A tyrosine in a helical cluster of aromatic side chains marks the binding site on this target, an archaeal Roadblock/LC7 domain-containing protein. The binder is a three-helix miniprotein of 79 residues.

Target: MSILTSAKSAIKGLAEKILYVDDTSVARDQLRVLEDYYSKFYFDTNTDDLQELAGILKKKHFVDSICVSQNNGSMIVSTNGQDLNEAVIGTALFNYIQSEIPKSEAVMIKSKDWFMLYPYEHKIYIVKAPASLSVVELRAIAKDMECFFSKRKK

Starting binder: SSELVEELEEDIRRAYELIKILKAKNKVTSDSEVVVQFYLAIQRFLNADDDADPEYVMQRFKAALKAILEELFEILKSN

Backbone model:
Amino acid sequence: MSILTSAKSAIKGLAEKILYVDDTSVARDQLRVLEDYYSKFYFDTNTDDLQELAGILKKKHFVDSICVSQNNGSMIVSTNGQDLNEAVIGTALFNYIQSEIPKSEAVMIKSKDWFMLYPYEHKIYIVKAPASLSVVELRAIAKDMECFFSKRKK
Amino acid sequence: SSELVEELEEDIRRAYELIKILKAKNKVTSDSEVVVQFYLAIQRFLNADDDADPEYVMQRFKAALKAILEELFEILKSN
């Protein structure tokens, strides 16, 4: 309780400073600091096991499941390997929406929880979570998975 | 924890710095999806239910910021 209230106060103060501070010129030292900061992201998802990668991303993003499907409904990987219906249902729903609303970038359905469908590199990423993810976060998951697929393009 | 709050603050500052650089390079605008989602991620955190689990809320915010930072860096490195 006090932890979250205190964190909100700190973040609100920072956000207000960002909004009120006029532009400062970008210095060459800031770019170097940013490049050093970026190197920390380079090592986050290095694994050579697709199932392990999906599990890491599930935990990293605090989602209930990640399933990757081919466009025909064939499952490539699922963090919940016992529920093959995710791939079939998610693919069918996305393909139906795409046929009715062409060029849909994502499908997000809220019932008790969120069911999110994101097409990327000829696959459908199917994510279930108690909270919605932005398209930016869905894309980040897809890109991390696609690094694995790109290395195995034989 | 105070370490997680400090990490969130640094991520926010770095994202803001990157957005300024990318605006100066005409690679993003205030209407760019990644920029809109940065500010929405902050608002979602500030609007979280006070009864929510602090660790869950903060870790979800960190995951959202990390995705935003990754996309900003990719835009920076693109030609």
């Amino acid at each position: 309780m006090s932890i979250l209230t205190s964190a909100k106060s700190a973040i609100k103060g920072l956000a207000e400073k960002i909004l009120y501070v006029d532009d400062t010129s970008v210095a060459r030292d800031q770019l170097r600091v940013l490049e050093d900061y970026y190197s920390k992201f380079y090592f986050d998802t290095n694994t050579d096991d697709l199932q392990e990668l999906a599990g890491i991303l599930k935990k990293k993003h605090f989602v209930d499941s990640i399933c990757v499907s081919q466009n025909n409904g064939s499952m490539i990987v699922s963090t919940n390997g016992q529920d093959l219906n995710e791939a079939v249902i998610g693919t069918a729903l996305f393909n139906y929406i795409q046929s009715e609303i062409p060029k849909s970038e994502a499908v997000m359905i809220k019932s008790k929880d969120w069911f999110m469908l994101y097409p990327y590199e000829h696959k459908i990423y199917i994510v279930k979570a108690p909270a919605s993810l932005s398209v930016v976060e869905l894309r980040a998951i897809a890109k991390d998975m696609e690094c694995f697929f790109s290395k195995r393009k034989k | 924890s105070s370490e997680l709050v400090e990490e969130l603050e640094e991520d926010i500052r770095r994202a803001y710095e990157l957005i300024k650089i990318l605006k100066a390079k005409n690679k993003v605008t205030s209407d760019s999806e990644v920029v809109v989602q940065f500010y929405l991620a902050i608002q979602r955190f500030l609007n979280a239910d006070d009864d929510a689990d602090p660790e869950y809320v903060m870790q979800r915010f960190k995951a959202a910021l990390k995705a935003i930072l990754e996309e900003l860096f990719e835009i920076l490195k693109s030609n």

All structures and binding effects described here are computed rather than measured. Each mutant is built on the baseline, the best design so far, and compared with it.

## Mutant 1

What does K66R + K77R do in binder helix 3? The ranking hardly moves, so the baseline stays. Arg66 still touches target Phe41 but leaves the like-charged Lys60, while Arg77 rests more fully on target Tyr38.

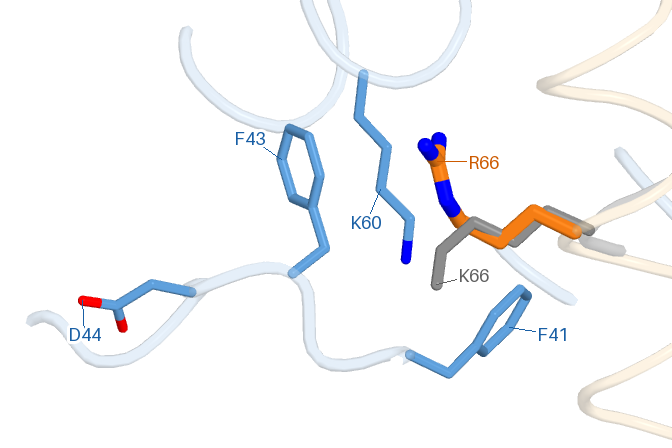
K66R near target Phe41, Asp44 and Lys60, with the old side chain gray, the new one orange and target residues blue. Here and below, any dashes link polar atoms that lie close in one sampled model; a bond that most other predictions lack is treated as absent in the text.

## Mutant 2

How does A67G fare in the same helix? It ranks far lower and is dropped. Binder Ala67 sits against target Val136 and Glu137, whereas the mutant has no reliable predicted pose. Glycine removes the methyl group and favors helices less, and either change could be responsible.

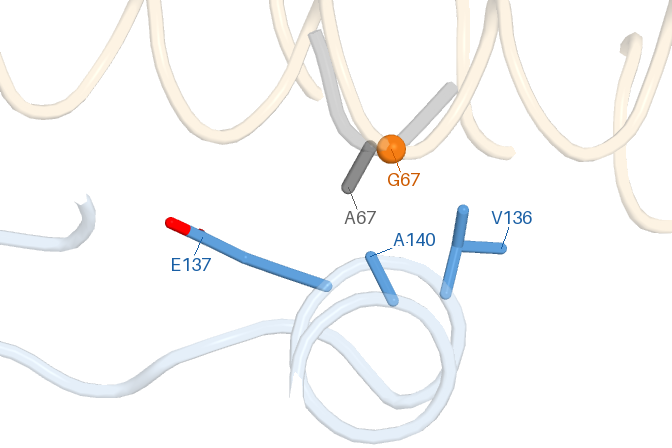
A67G with target Val136, Glu137 and Ala140.

## Mutant 3

What follows from E10L + R44H, in helices 1 and 2? The pair outperforms in silico and becomes the baseline. Binder Glu10 lies against target Tyr37 and Arg44 grazes target Ser132, yet neither replacement makes a lasting contact. Binder Leu69 also loses target Tyr37 and Phe41, so the contacts leave the gain unexplained.

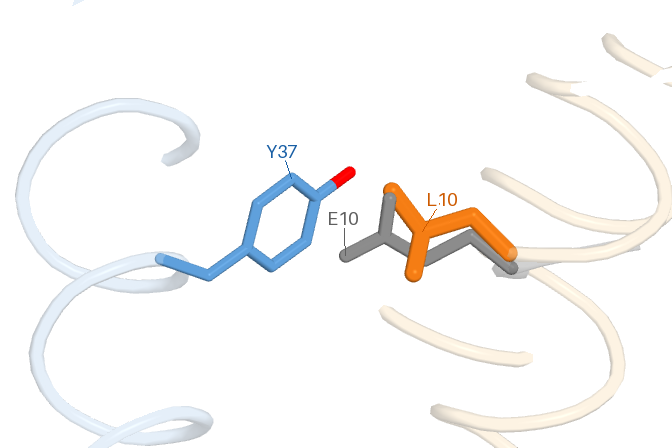
E10L beside target Tyr37.

## Mutant 4

What is the effect of A67M + F73Y in helix 3? This is a far poorer predicted binder and is discarded. Ala67 meets target Val136 and Glu137, and Phe73 nestles among target Leu34, Tyr37 and Tyr38. The mutant cannot be placed with confidence, and either methionine's bulk or tyrosine's hydroxyl might be the cause.

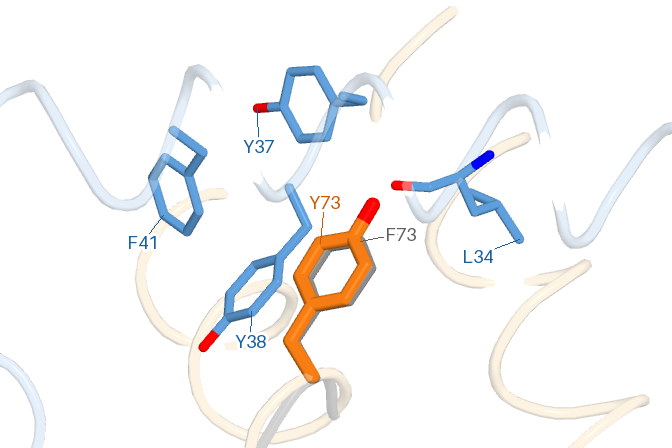
F73Y, overlaid on the earlier design's pose, with target Leu34, Tyr37, Tyr38 and Phe41.

## Mutant 5

How does Y16F + Y39E, in helices 1 and 2, compare? It ranks about level and is not kept. Binder Phe16 covers target Ile18 as tyrosine does, suggesting the hydroxyl is dispensable. Glu39 only brushes target Leu19, where Tyr39 contacts both Ile18 and Leu19.

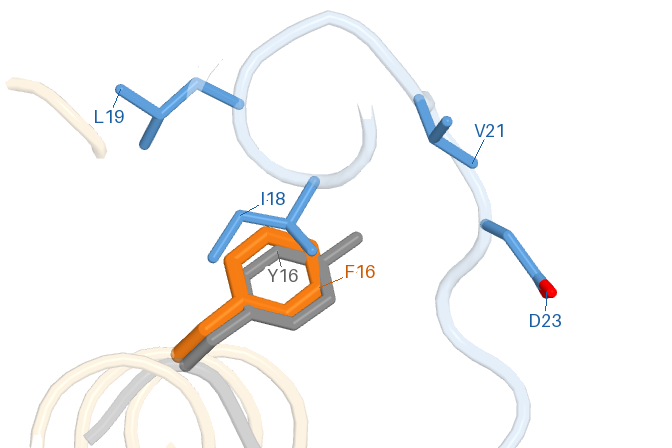
Y16F with target Ile18, Leu19, Val21 and Asp23.

## Mutant 6

What happens with Q37G + L46R in helix 2? The pair is predicted to destabilize the complex and is set aside. Binder Gly37 loses glutamine's contact with target Val136. Arg46 keeps the backbone hydrogen bond to target Lys8 but trades leucine's packing against Lys8, Ile11 and Lys12 for a positive charge near Lys12. Both changes plausibly contribute.

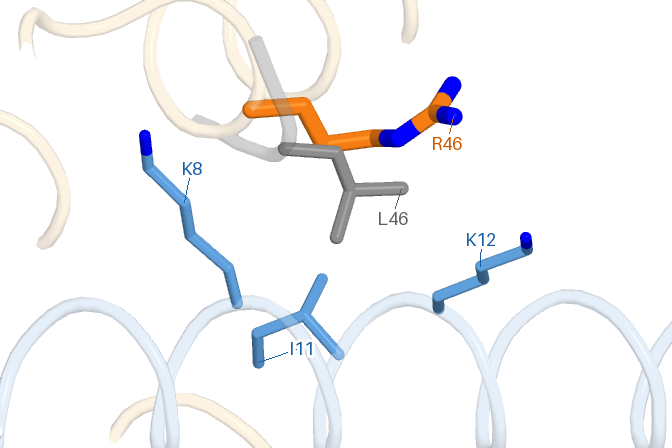
L46R with target Lys8, Ile11 and Lys12.

## Mutant 7

Where does R14E, in helix 1, rank? It ranks far lower, leaving the baseline in place. Binder Arg14 spans target Leu34 and Tyr37, while glutamate reaches only Leu34. A long, positive side chain probably suits the aromatic ring better than a shorter acid.

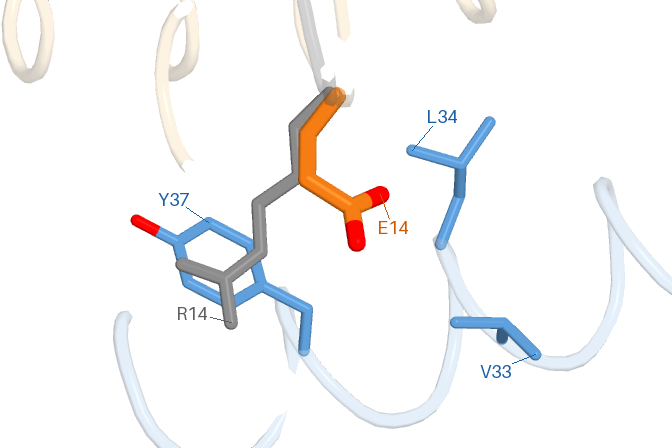
R14E with target Val33, Leu34 and Tyr37.

## Mutant 8

What does K77R do alone? It makes no real difference in silico and is not adopted. At this end of binder helix 3, lysine and arginine both lean on target Tyr38 and appear interchangeable.

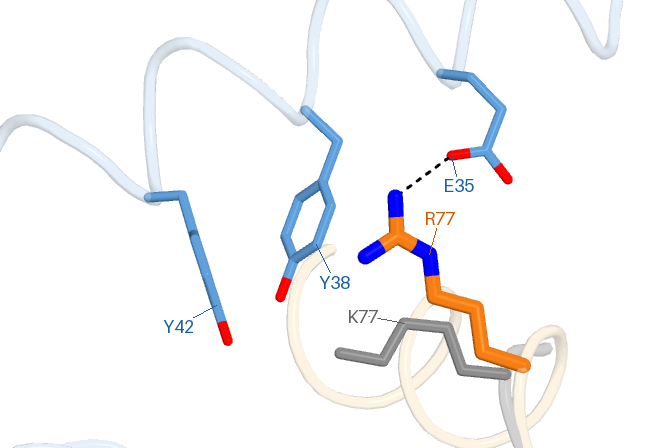
K77R with target Glu35, Tyr38 and Tyr42.

## Mutant 9

How does V5L + K20R fare in helix 1? Predicted binding is about the same, and the baseline holds. Binder Leu5 extends valine's contact with target Ala7 to Ala10 and Ile11. Arg20, however, gives up lysine's salt bridge to target Asp23 and hydrogen bond to the Ser25 backbone, merely skimming that loop. The effects may cancel.

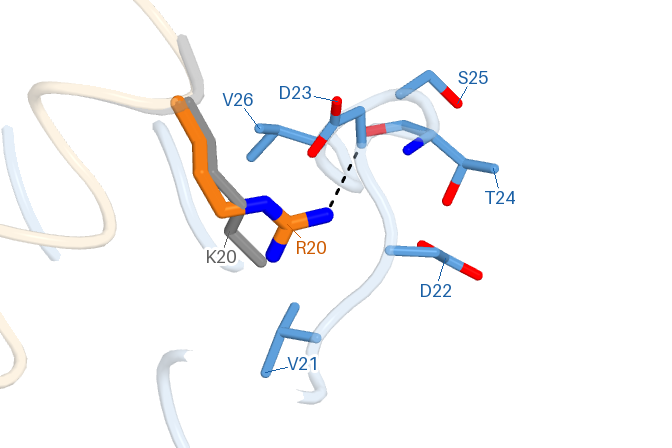
K20R beside the target loop from Val21 to Val26.

## Mutant 10

What comes of A52E, in the loop before helix 3? The ranking is essentially unchanged, so alanine stays. Both binder side chains only graze target Leu4, which suggests a peripheral position.

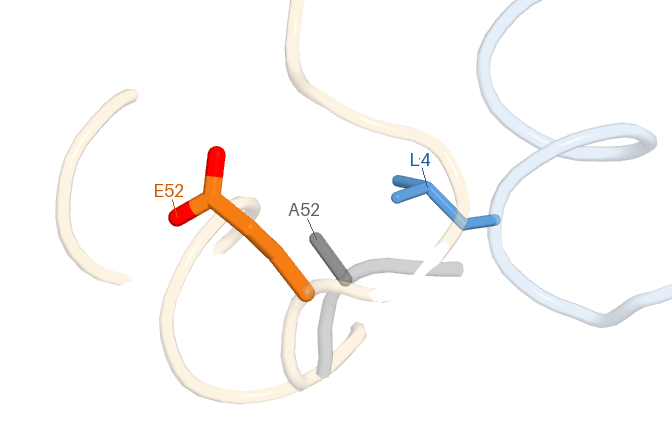
A52E near target Leu4.

## Mutant 11

What does R14K + E33D do in helices 1 and 2? It underperforms badly in silico and is dropped. Binder Lys14 retains arginine's contacts with target Leu34 and Tyr37. The shorter Asp33 loses glutamate's packing on target Val136 and its salt bridge to Arg139. That is the more visible loss, but a cost from lysine cannot be excluded.

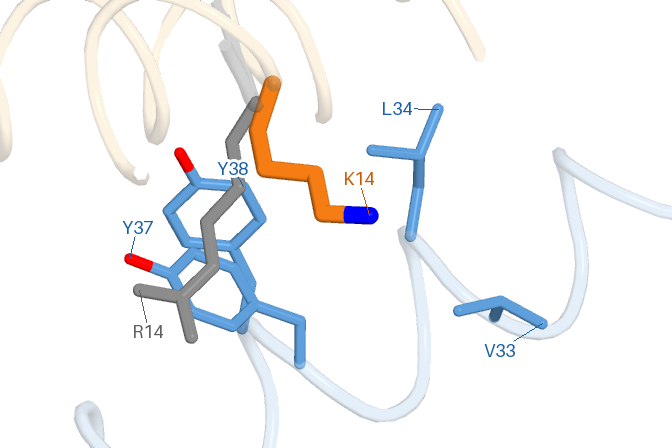
R14K with target Val33, Leu34, Tyr37 and Tyr38.

## Mutant 12

How does E71L + F73H compare in helix 3? It is a much poorer predicted binder and goes no further. Binder Leu71 still touches target Val136 but cannot form glutamate's salt bridge to Arg139. His73 keeps target Tyr38 but leaves Leu34 and Tyr37 for Glu35. The lost charge pair and the smaller, more polar ring may each matter.

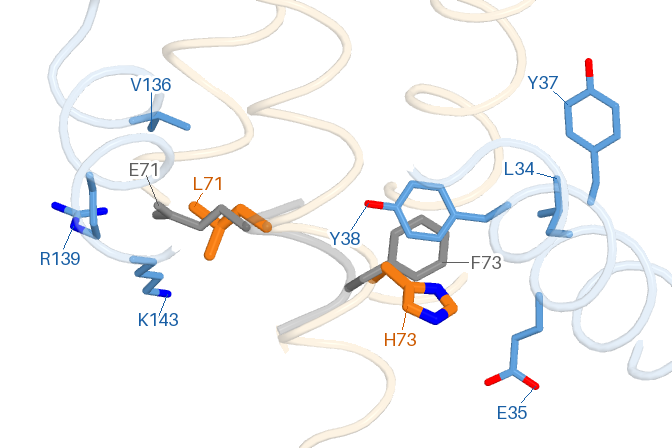
F73H and E71L with target residues including Leu34, Tyr37, Tyr38, Val136 and Arg139.

## Mutant 13

What follows from A63D + K66I in helix 3? The mutant ranks far lower and is discarded. Binder Ala63 makes only glancing contacts, whereas aspartate puts a negative charge near target Glu137. Ile66 keeps target Phe41 but loses lysine's hydrogen bond to Tyr37. Repulsion and the missing bond are both plausible causes.

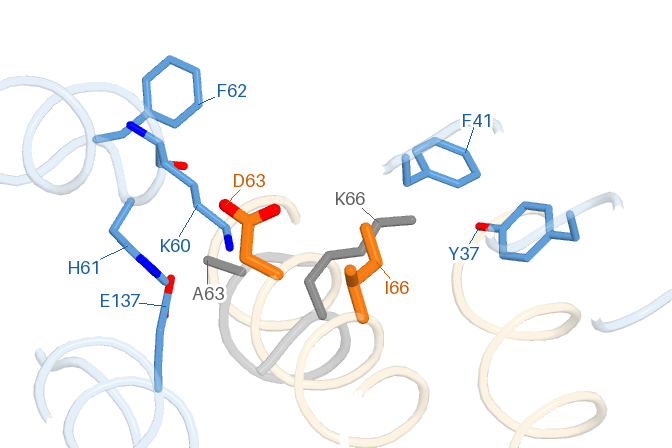
A63D and K66I with target residues including Tyr37, Phe41 and Glu137.

## Mutant 14

What is the effect of R14M + A67F, in helices 1 and 3? The pair underperforms in silico and is not retained. Binder Met14 preserves contact with target Leu34 and Tyr37, without arginine's charge. Phe67 adds target Ala140 to alanine's partners, Val136 and Glu137, while nearby binder Glu71 slips off Val136. The ring can evidently be accommodated, and the contacts do not settle which mutation is costly.

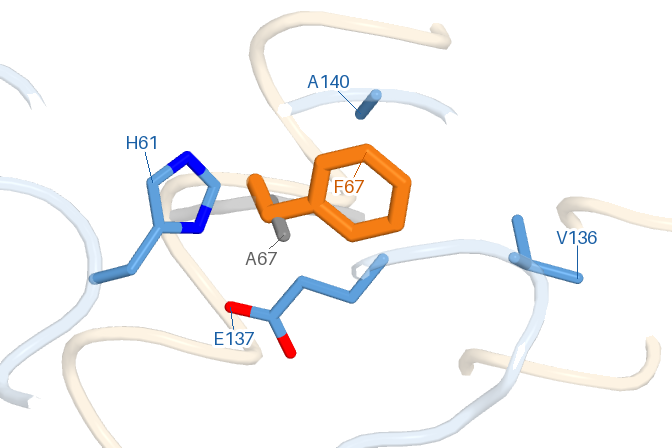
A67F with target His61, Val136, Glu137 and Ala140.

## Mutant 15

What happens with E74D + K77H at the end of helix 3? It ranks higher and becomes the baseline. Binder Asp74 forms a salt bridge with target Lys143, which Glu74 scarcely touches in the preceding baseline. His77 keeps lysine's contact with target Tyr38 and adds packing and a hydrogen bond to Glu35. Either new polar pairing could account for the gain.

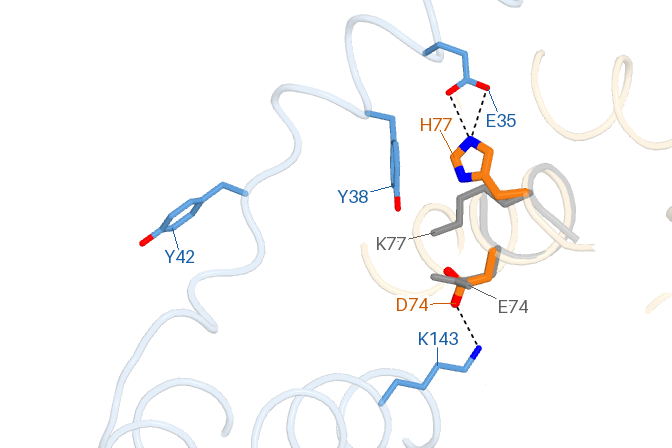
K77H and E74D with target Glu35, Tyr38, Tyr42 and Lys143.

## Mutant 16

What does K66R do alone on this baseline? It is predicted to stabilize the complex and is kept. Binder Lys66 hydrogen-bonds to target Tyr37. Arginine instead lies against target Phe41 and Lys60, bonds to the Phe41 backbone and forms a salt bridge with Asp44, apparently outweighing the like charge of Lys60. Binder Leu69 and Phe73 also gain Phe41, and Glu70 bonds to target Tyr42. Mutant 1 shows no gain with this mutation, so its value may depend on the surrounding sequence.

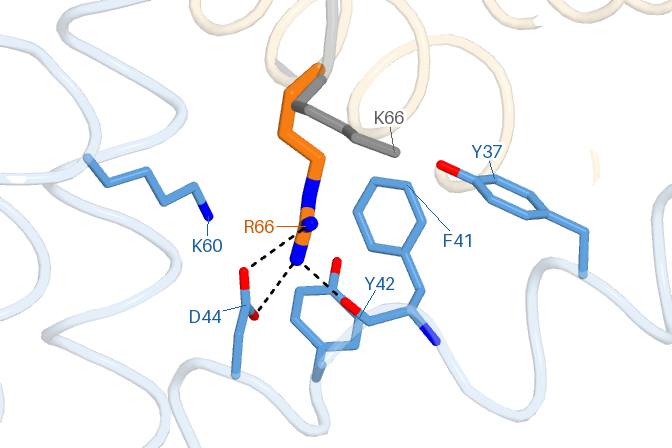
K66R with target Tyr37, Phe41, Tyr42, Asp44 and Lys60.

## The final design

Mutant 16 is the best overall, carrying E10L + R44H + K66R + E74D + K77H. It ranks far higher than the starting binder, and its interface is predicted with confidence.

Final binder: SSELVEELELDIRRAYELIKILKAKNKVTSDSEVVVQFYLAIQHFLNADDDADPEYVMQRFKAALRAILEELFDILHSN

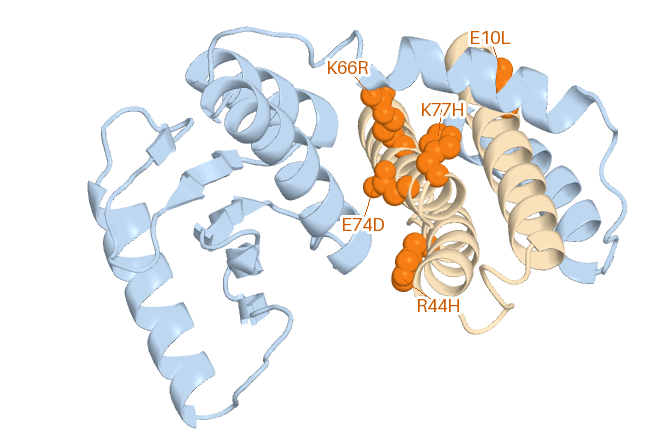
The final complex, with the target pale blue, the binder pale orange and side chains that differ from the start as orange spheres.

## What the target wants

The predictions favor a binder that covers target Leu34, Tyr37, Tyr38 and Phe41, using arginine at binder position 14 and phenylalanine at 73. At the target's Val136 helix, they favor alanine at binder position 67. Binder Ile12, Phe45 and Leu46 provide hydrophobic cover around target Ile11, although none is tested alone.

Polar partners complete the modelled interface: binder Glu33 and Glu71 for target Arg139, Asp74 for Lys143, His77 for Glu35, and Arg66 for Asp44. The binder's Arg60 pairs with target Glu137 but is never varied.

The clearest things to avoid are glycine at binder position 67 and glutamate at 14, each highly unfavorable in silico on its own. Paired mutations also caution against larger residues at 67, more polar rings at 73, lost salt bridges to target Arg139, and new like charges beside target Lys12 or Glu137.